Researcher: The target is a putative tRNA adenosine deaminase-associated protein from Motilibacter, possibly just one domain of it: MAYFAALLSRDGGPWRPREVDVEGHDDVDALAQAMRRAAKGDALALLLLEHEDEWFAVVRAEDADDPQVFVSSAAGAAASPYAAALGYDPELAEDEEDDPAGDTEILADLGTEPDELLRLAGDDGPDVSEAVTALAEKAGFGELLDDMR

The starting design is an 80-residue minibinder: PPRFYVYSYREKEKREARSLEELVELVRRFRYASIRNANGKYIMNASALMPSKAKQRDSEGRVFRIYYENGDLVYEYLEV

Predicted complex (target, then binder):
Amino acid sequence: MAYFAALLSRDGGPWRPREVDVEGHDDVDALAQAMRRAAKGDALALLLLEHEDEWFAVVRAEDADDPQVFVSSAAGAAASPYAAALGYDPELAEDEEDDPAGDTEILADLGTEPDELLRLAGDDGPDVSEAVTALAEKAGFGELLDDMR
Amino acid sequence: PPRFYVYSYREKEKREARSLEELVELVRRFRYASIRNANGKYIMNASALMPSKAKQRDSEGRVFRIYYENGDLVYEYLEV
Repeated sequence: MAYFAALLSRDGGPWRPREVDVEGHDDVDALAQAMRRAAKGDALALLLLEHEDEWFAVVRAEDADDPQVFVSSAAGAAASPYAAALGYDPELAEDEEDDPAGDTEILADLGTEPDELLRLAGDDGPDVSEAVTALAEKAGFGELLDDMR
Repeated sequence: PPRFYVYSYREKEKREARSLEELVELVRRFRYASIRNANGKYIMNASALMPSKAKQRDSEGRVFRIYYENGDLVYEYLEV
């Protein structure tokens, strides 16, 4: 299975590209901890994940807050090799719907309001890579994301 | 004993819920929250818009979902 994963971090300043492995984590807390370590002390770590051309996810670890997760497809996330890392039970994958799920406010302070996030995730939205690029442009790291592809 | 823990991102507060009903009441009040099961394991985020009826599992293995219906936040346990 092919995917693209980009970890961006900042601490009140410019965004910095980081490396993280999205596979091999047993739960969201383990993924978030890996993101925080890769962020090298930055207060905000943001993971953008594209699963083939099918769906995308956003994971956010900021300060001491609990992690935040949004997926454009609950069924896609639950059927993926990183379902547990995103907080989904693979045994429930057949029962999941294709609808978006999770924290629709996850990028509101970074320029993507809940209605726009849902539009990008929905049937009328752009292709997955275009959706993720749009999120990155609004957050101010569009050029960085392009370089990481 | 608590069945869920609810963390409010806005208030920076953690609360306990002893039932799905109490969980939903906390989510309505906080609007933006993370939810953990009785063992402290993350199970989901809740926000002001929850378009999916995504299924989750509690610490006893029971499957449930929380979603909006006609502007109200509702809940149900499911048989699997």

How does it sit?

Modeller: Every structure here is computed, and every verdict on binding is a prediction from a modelled interface rather than a measurement. The binder lays its strands and loops against an acidic, loop-rich surface. Its Y7, Y9, K12, S34 and R36 gather around target D65 and D66, while N45 hydrogen-bonds to the target backbone at P67 and V69. Binder residues 47 to 57 follow the target stretch from D89 to T104.

Researcher: That design is the first parent sequence, the one to beat. Binder Y7 hydrogen-bonds to target D65, and Y9 to the backbone of D66 and P67. Do Y7→M and Y9→W reduce the binder's hold?

Modeller: Yes, the predicted hold is greatly reduced. W9 still lies against target D65, D66 and Q68, but M7 only grazes D66. The hydrogen bonds from both tyrosines disappear, which may explain the loss, though either substitution could be responsible.

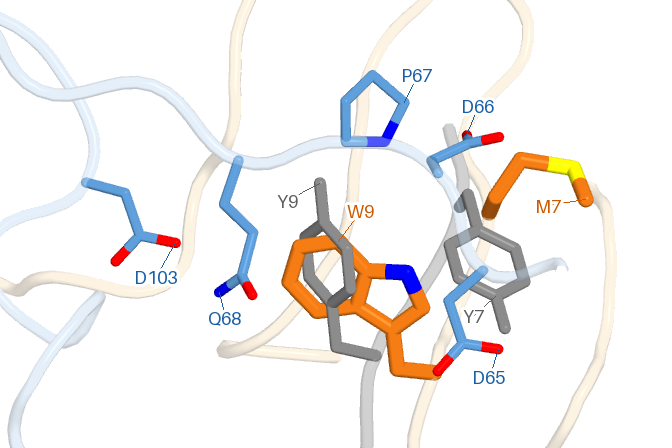
Y9→W and Y7→M near target D65, D66 and Q68, with old side chains gray, new ones orange and target residues blue. In every panel, a dashed line is a polar contact in that particular model; the text counts only contacts that most of the models share.

Researcher: Binder R36 forms salt bridges with target D29 and D66, and N45 has those backbone bonds. With R36→K and N45→F, does the binder hold on differently?

Modeller: Yes, it is predicted to lose much of its hold. K36 reaches only target D29, lacking arginine's broad charged tip. F45 rests on Q68, V69 and G102, but its ring cannot hydrogen-bond to the backbone. Both losses plausibly matter.

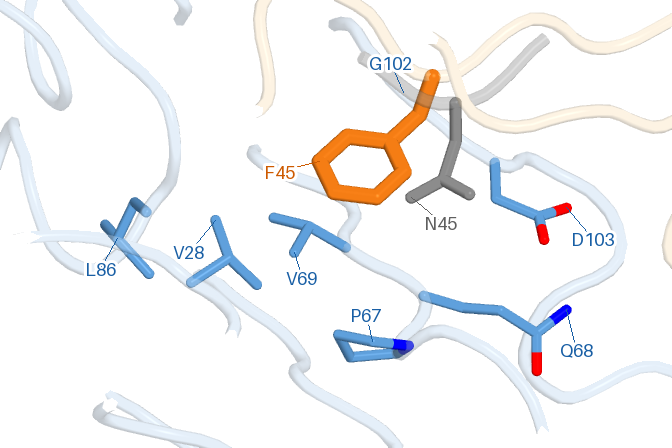
N45→F beside target P67, Q68, V69 and G102.

Researcher: Returning to the tyrosines over target D65 and D66, do Y7→K and Y9→R improve affinity?

Modeller: No, predicted affinity drops steeply. K7 hardly reaches target D66, and R9 bonds to the E105 backbone while sitting near the target's like-charged R60. Binder K12 also loses its salt bridge to D65. Positive charge apparently cannot replace the rings, even on an acidic surface.

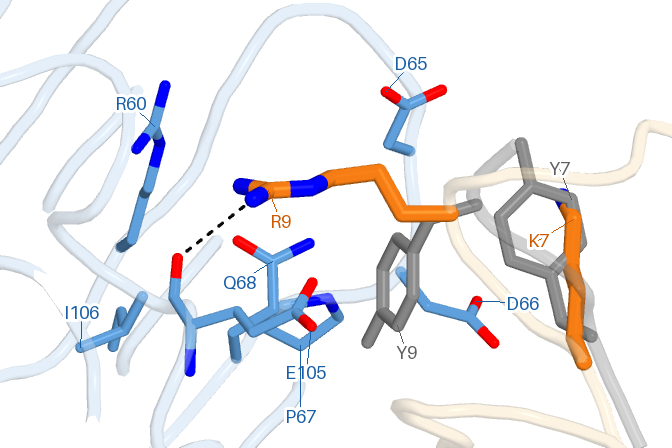
Y9→R and Y7→K with target R60, D65, D66 and E105.

Researcher: Binder S47 hydrogen-bonds to target T104, and P51 lies against P100 and L118. Do S47→Y and P51→E weaken the hold?

Modeller: Yes, severely in the prediction, which yields no reliable bound arrangement. Tyrosine may be too large for the serine's place, or glutamate unwelcome near so many acids, but there are no dependable contacts to check.

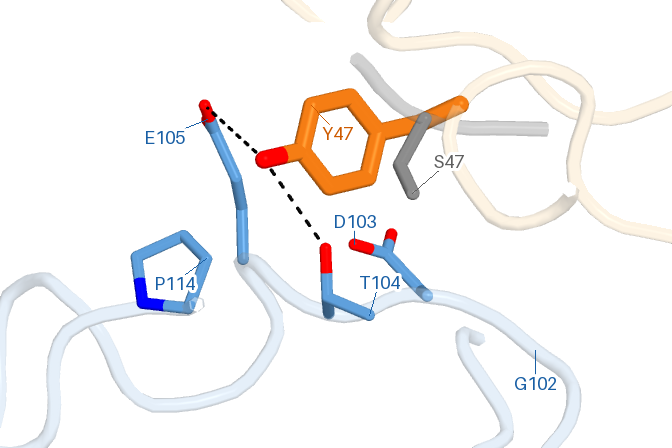
S47→Y near target D103, T104 and E105.

Researcher: Besides P51 on target P100 and L118, there is binder K55, bonded to the D95 backbone and to E96. Does a variant with P51→F and K55→V bind differently?

Modeller: Yes, its modelled hold is far poorer, and its placement is uncertain. Losing proline's rigidity or lysine's reach and charge might be the cause.

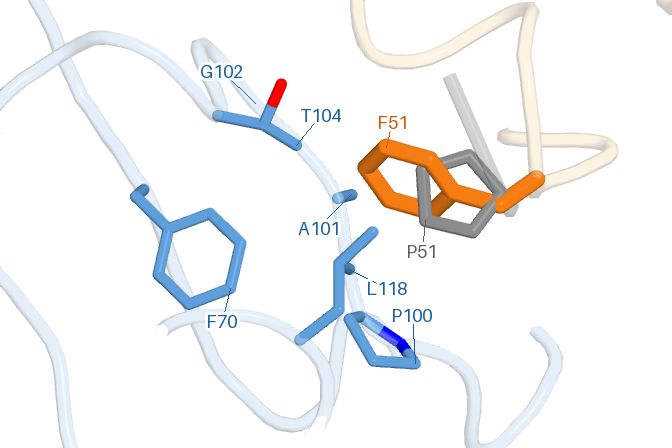
P51→F near target P100, A101 and L118.

Researcher: Binder Y32 hydrogen-bonds to target E105, while K53 just brushes E97. Do Y32→V and K53→A improve affinity?

Modeller: No, predicted affinity is about steady, so the parent sequence stays. V32 touches target D103 and E105 without the hydrogen bond, and A53 remains peripheral. Neither original side chain seems essential.

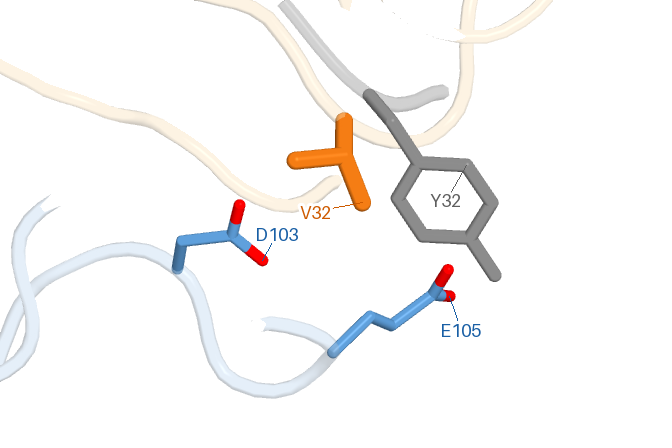
Y32→V beside target D103 and E105.

Researcher: Binder Y7 covers target D65 and D66, and K41 grazes D27. Do Y7→Q and K41→F loosen the hold?

Modeller: Yes, the computed hold is much looser, with no trustworthy placement. That fits a need for tyrosine at binder position 7, although F41 may share the blame.

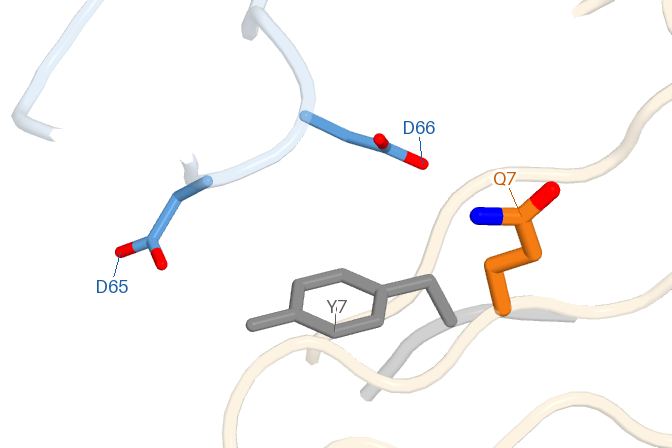
Y7→Q near target D65 and D66.

Researcher: Binder N45 bonds to the target backbone at P67 and V69, and K55 runs along D95 and E96. Do N45→Q and K55→L make a difference?

Modeller: Yes, the variant is predicted to lose hold. Q45 keeps the backbone bonds and adds a bond to target D103. L55 touches L92, D95 and E96, but gives up the D95 hydrogen bond and the positive charge. That may outweigh the gains, though the longer glutamine could also carry a cost.

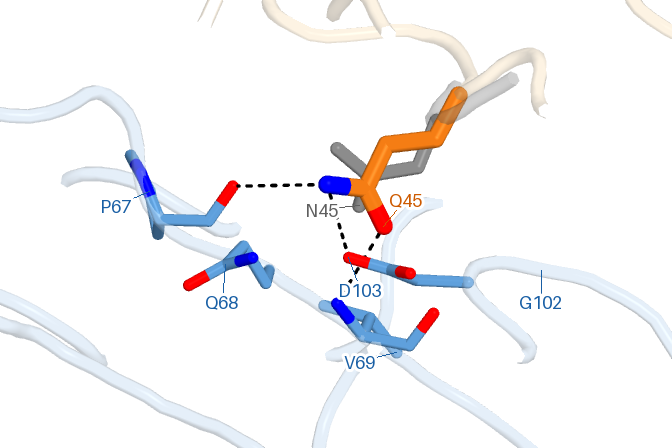
N45→Q with target P67, V69 and D103.

Researcher: Binder S34 hydrogen-bonds to target D66, and R57 pairs with D89. Do S34→F and R57→Q raise affinity?

Modeller: No, predicted affinity falls sharply, and the binder cannot be placed with confidence. A bulky ring might crowd target D66, and neutral glutamine cannot form a salt bridge, but both explanations are tentative.

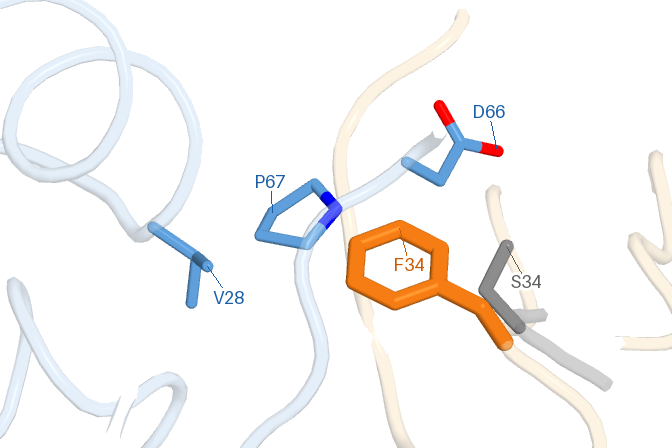
S34→F near target V28, D66 and P67.

Researcher: Binder I43 and R65 only skim target G87 and E97, respectively, while K55 bonds to D95 and E96. Do I43→R, K55→F and R65→M reduce the hold?

Modeller: Yes, the modelled reduction is large. R43 gains backbone bonds to target P67 and G87, but F55 loses the bonds to D95 and E96, and M65 has no lasting contact. Binder Y42 also leaves target V28. The gains at position 43 seem unable to offset these losses.

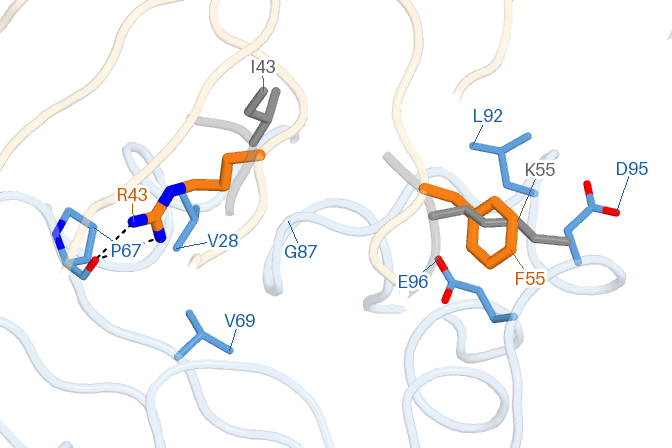
K55→F and I43→R with target P67, G87, D95 and E96.

Researcher: Binder Y9 lies over target D65, D66 and Q68, Y42 touches V28 and G87, and N45 bonds to P67 and V69. Do Y9→S, Y42→L and N45→W change the hold?

Modeller: Yes, much of the predicted hold goes. S9 falls out of contact, and L42 touches target V28, D66 and P67 but not G87. W45 spreads widely yet loses the V69 bond. Extra bulk there probably cannot replace that bond and the ring at position 9.

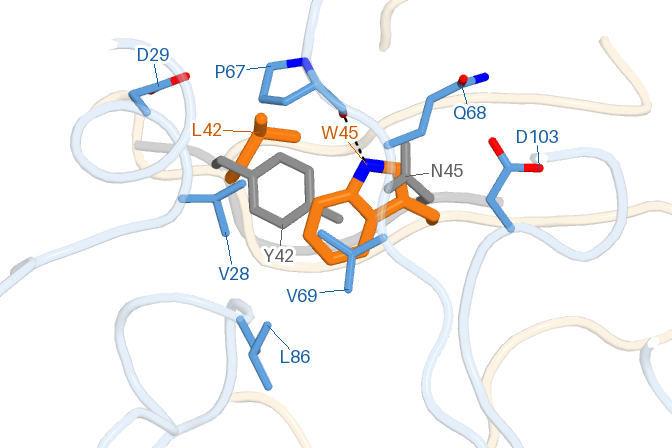
N45→W and Y42→L near target V28, P67, Q68 and V69.

Researcher: Binder K14 has no stable contact, Y42 sits on target V28 and G87, and the L49 backbone bonds to T104. Do K14→Y, Y42→W and L49→S improve affinity?

Modeller: Yes, predicted affinity improves, and this becomes the parent sequence. Y14 hydrogen-bonds to target D66. W42 covers V28, D66, P67, V69 and G87 and bonds to the P67 backbone, while S49 scarcely meets T104. Tryptophan's broad ring and NH group plausibly suit this partly nonpolar patch, but its share cannot be separated from the others'.

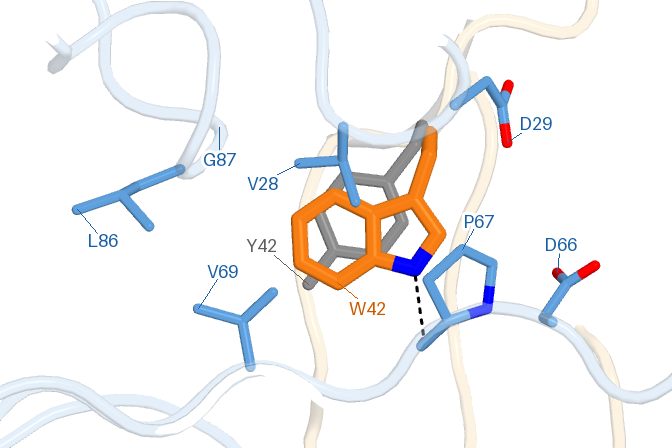
Y42→W with target V28, D66, P67, V69 and G87.

Researcher: Binder A46 makes no steady contact, and M50 lightly touches target G102 and T104. Do A46→F and M50→I weaken the hold?

Modeller: No, the computed hold becomes firmer, and both pass into the parent sequence. I50 nestles against target P100, A101, T104 and L118, and binder S49 now hydrogen-bonds to T104. The stiffer, branched isoleucine may fit this loop better. F46 stays off the target, so contacts cannot explain any part it plays.

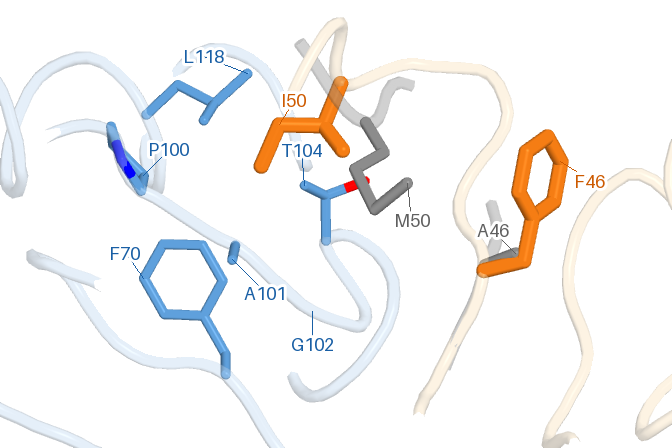
M50→I and A46→F with target P100, A101, T104 and L118.

Researcher: Binder K41 now rests on target D27, and S49 has that T104 bond. Does the variant with K41→F and S49→K hold on differently?

Modeller: Yes, it is expected to hold far less well. K49 gains a salt bridge to target E105 and touches P114, but the T104 bond goes, and F41 barely reaches D27. Binder W42 and I50 lose target P67 and P100, respectively. The new salt bridge may come at the expense of the surrounding fit.

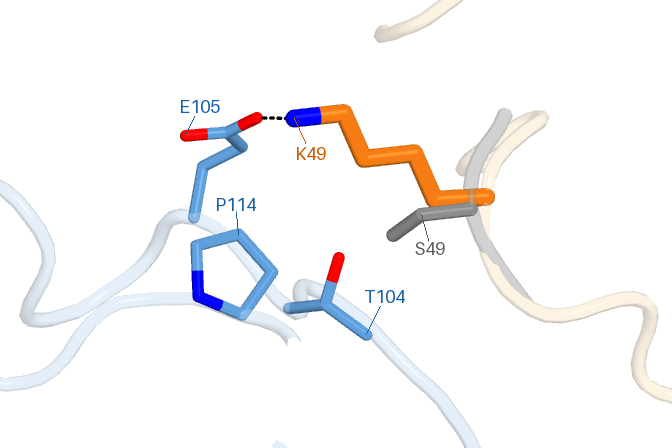
S49→K beside target T104, E105 and P114.

Researcher: Binder Y9 lies on target D65, D66 and Q68 and bonds to the P67 backbone, while K53 grazes E97. Do Y9→W and K53→Q improve affinity?

Modeller: Yes, modelled affinity improves, and both join the parent sequence. W9 spans target D65, Q68 and D103 and bonds to the D66 backbone, whereas Q53 makes no lasting contact. The larger ring is the likelier contributor. Its earlier poor showing alongside Y7→M may reflect the loss of Y7, though other positions also differ now.

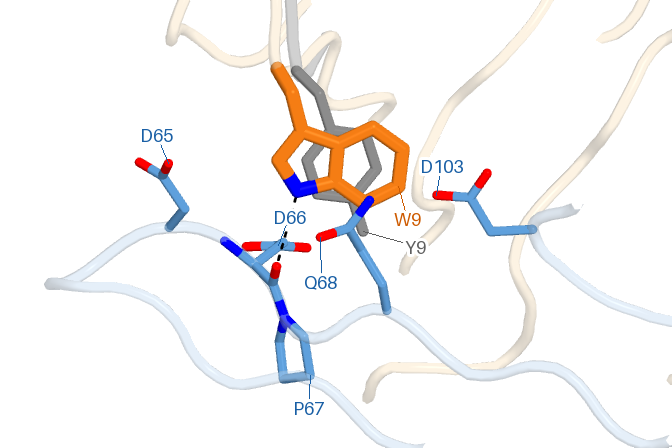
Y9→W with target D65, D66, Q68 and D103.

Researcher: Binder G40 is just within reach of target D29, and A54 sits against Y88. Do G40→A and A54→L reduce the hold?

Modeller: Yes, the predicted hold is reduced. A40 still only brushes target D29, L54 loses Y88, and the binder's K55 backbone lets go of E96. Leucine may be too big here, or alanine may strain a loop that needs glycine's flexibility.

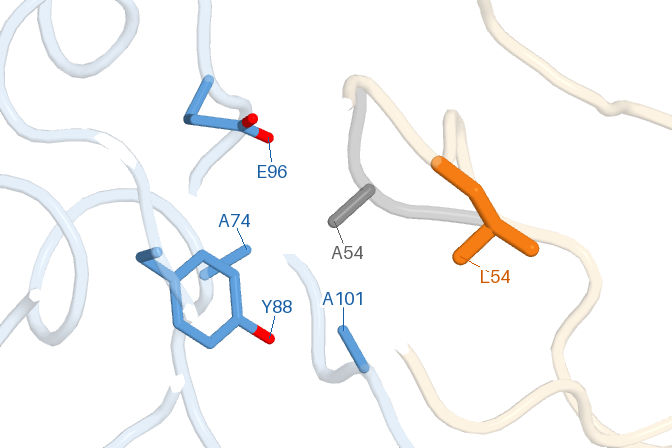
A54→L near target Y88, E96 and A101.

Researcher: Binder I50 lies against target A101, G102 and T104, and V63 against L92. Do I50→S and V63→M alter the hold?

Modeller: Yes, the computed hold is far weaker. S50 bonds to the target's P100 backbone but gives up isoleucine's packing, while M63 still touches L92. The lost nonpolar bulk at position 50 is the more visible explanation.

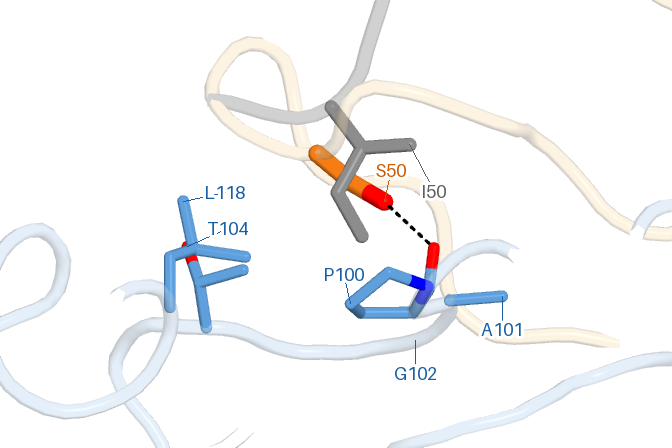
I50→S near target P100, A101, G102 and T104.

Researcher: Binder Y7 bonds to target D65, K55 bonds to D95 and E96, and V63 touches L92. Do Y7→N, K55→Y and V63→M increase affinity?

Modeller: No, predicted affinity drops a long way. N7 bonds to target D66 instead of D65, Y55 loses the D95 bond, and M63 stays on L92. Binder W9 and K12 also lose their contacts with D65, suggesting that Y7 helps organize its neighbours.

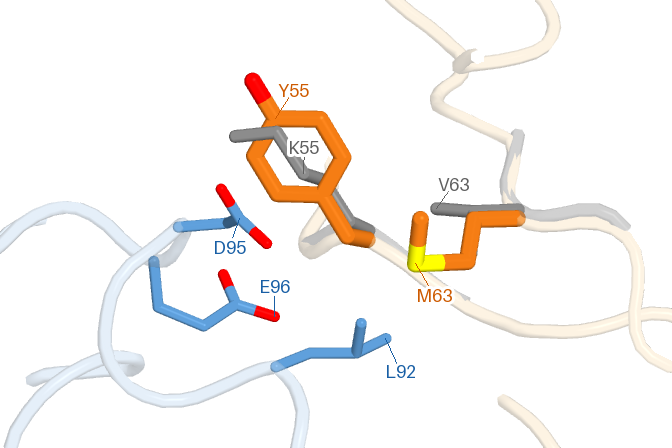
K55→Y and V63→M with target L92, D95 and E96.

Researcher: Which design comes out best overall?

Modeller: The one carrying Y9→W, K14→Y, Y42→W, A46→F, L49→S, M50→I and K53→Q. It is predicted to bind far better than the start, with a confidently modelled interface: PPRFYVYSWREKEYREARSLEELVELVRRFRYASIRNANGKWIMNFSASIPSQAKQRDSEGRVFRIYYENGDLVYEYLEV

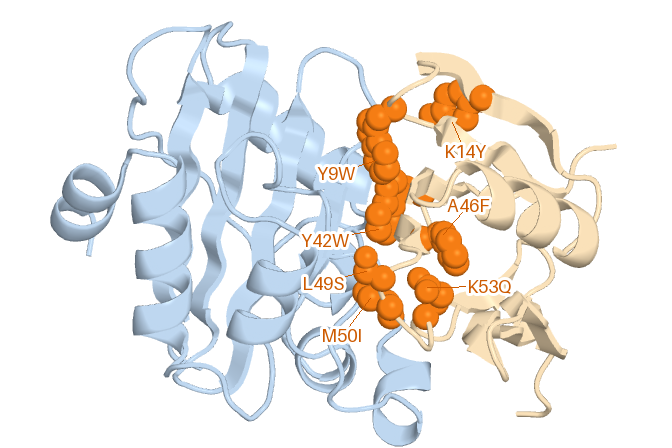
The final complex, with the target pale blue, the binder pale orange and side chains that differ from the start as orange spheres.

Researcher: What does this target want from a binder?

Modeller: Around target D65 and D66, the predictions favor rings that can also donate hydrogen bonds: binder Y7, W9 and Y14, supported by small S34 and charged K12 and R36. They favor W42 over the target's V28, P67 and V69, and the compact amide of N45 against its backbone. Near target T104, they favor serines at binder positions 47 and 49 and nonpolar I50. Farther along, small A54 meets target Y88, while positive K55 and R57 face the acids from D89 to E96. Binder positions 32 and 53 appear tolerant.

The predictions argue against replacing binder Y7 or K55, putting rings at 34, 45 or 47, shrinking 9 or 50 to serine, or adding positive charge merely because the target is acidic. Since every variant combines substitutions, these preferences are inferred from patterns rather than established one residue at a time.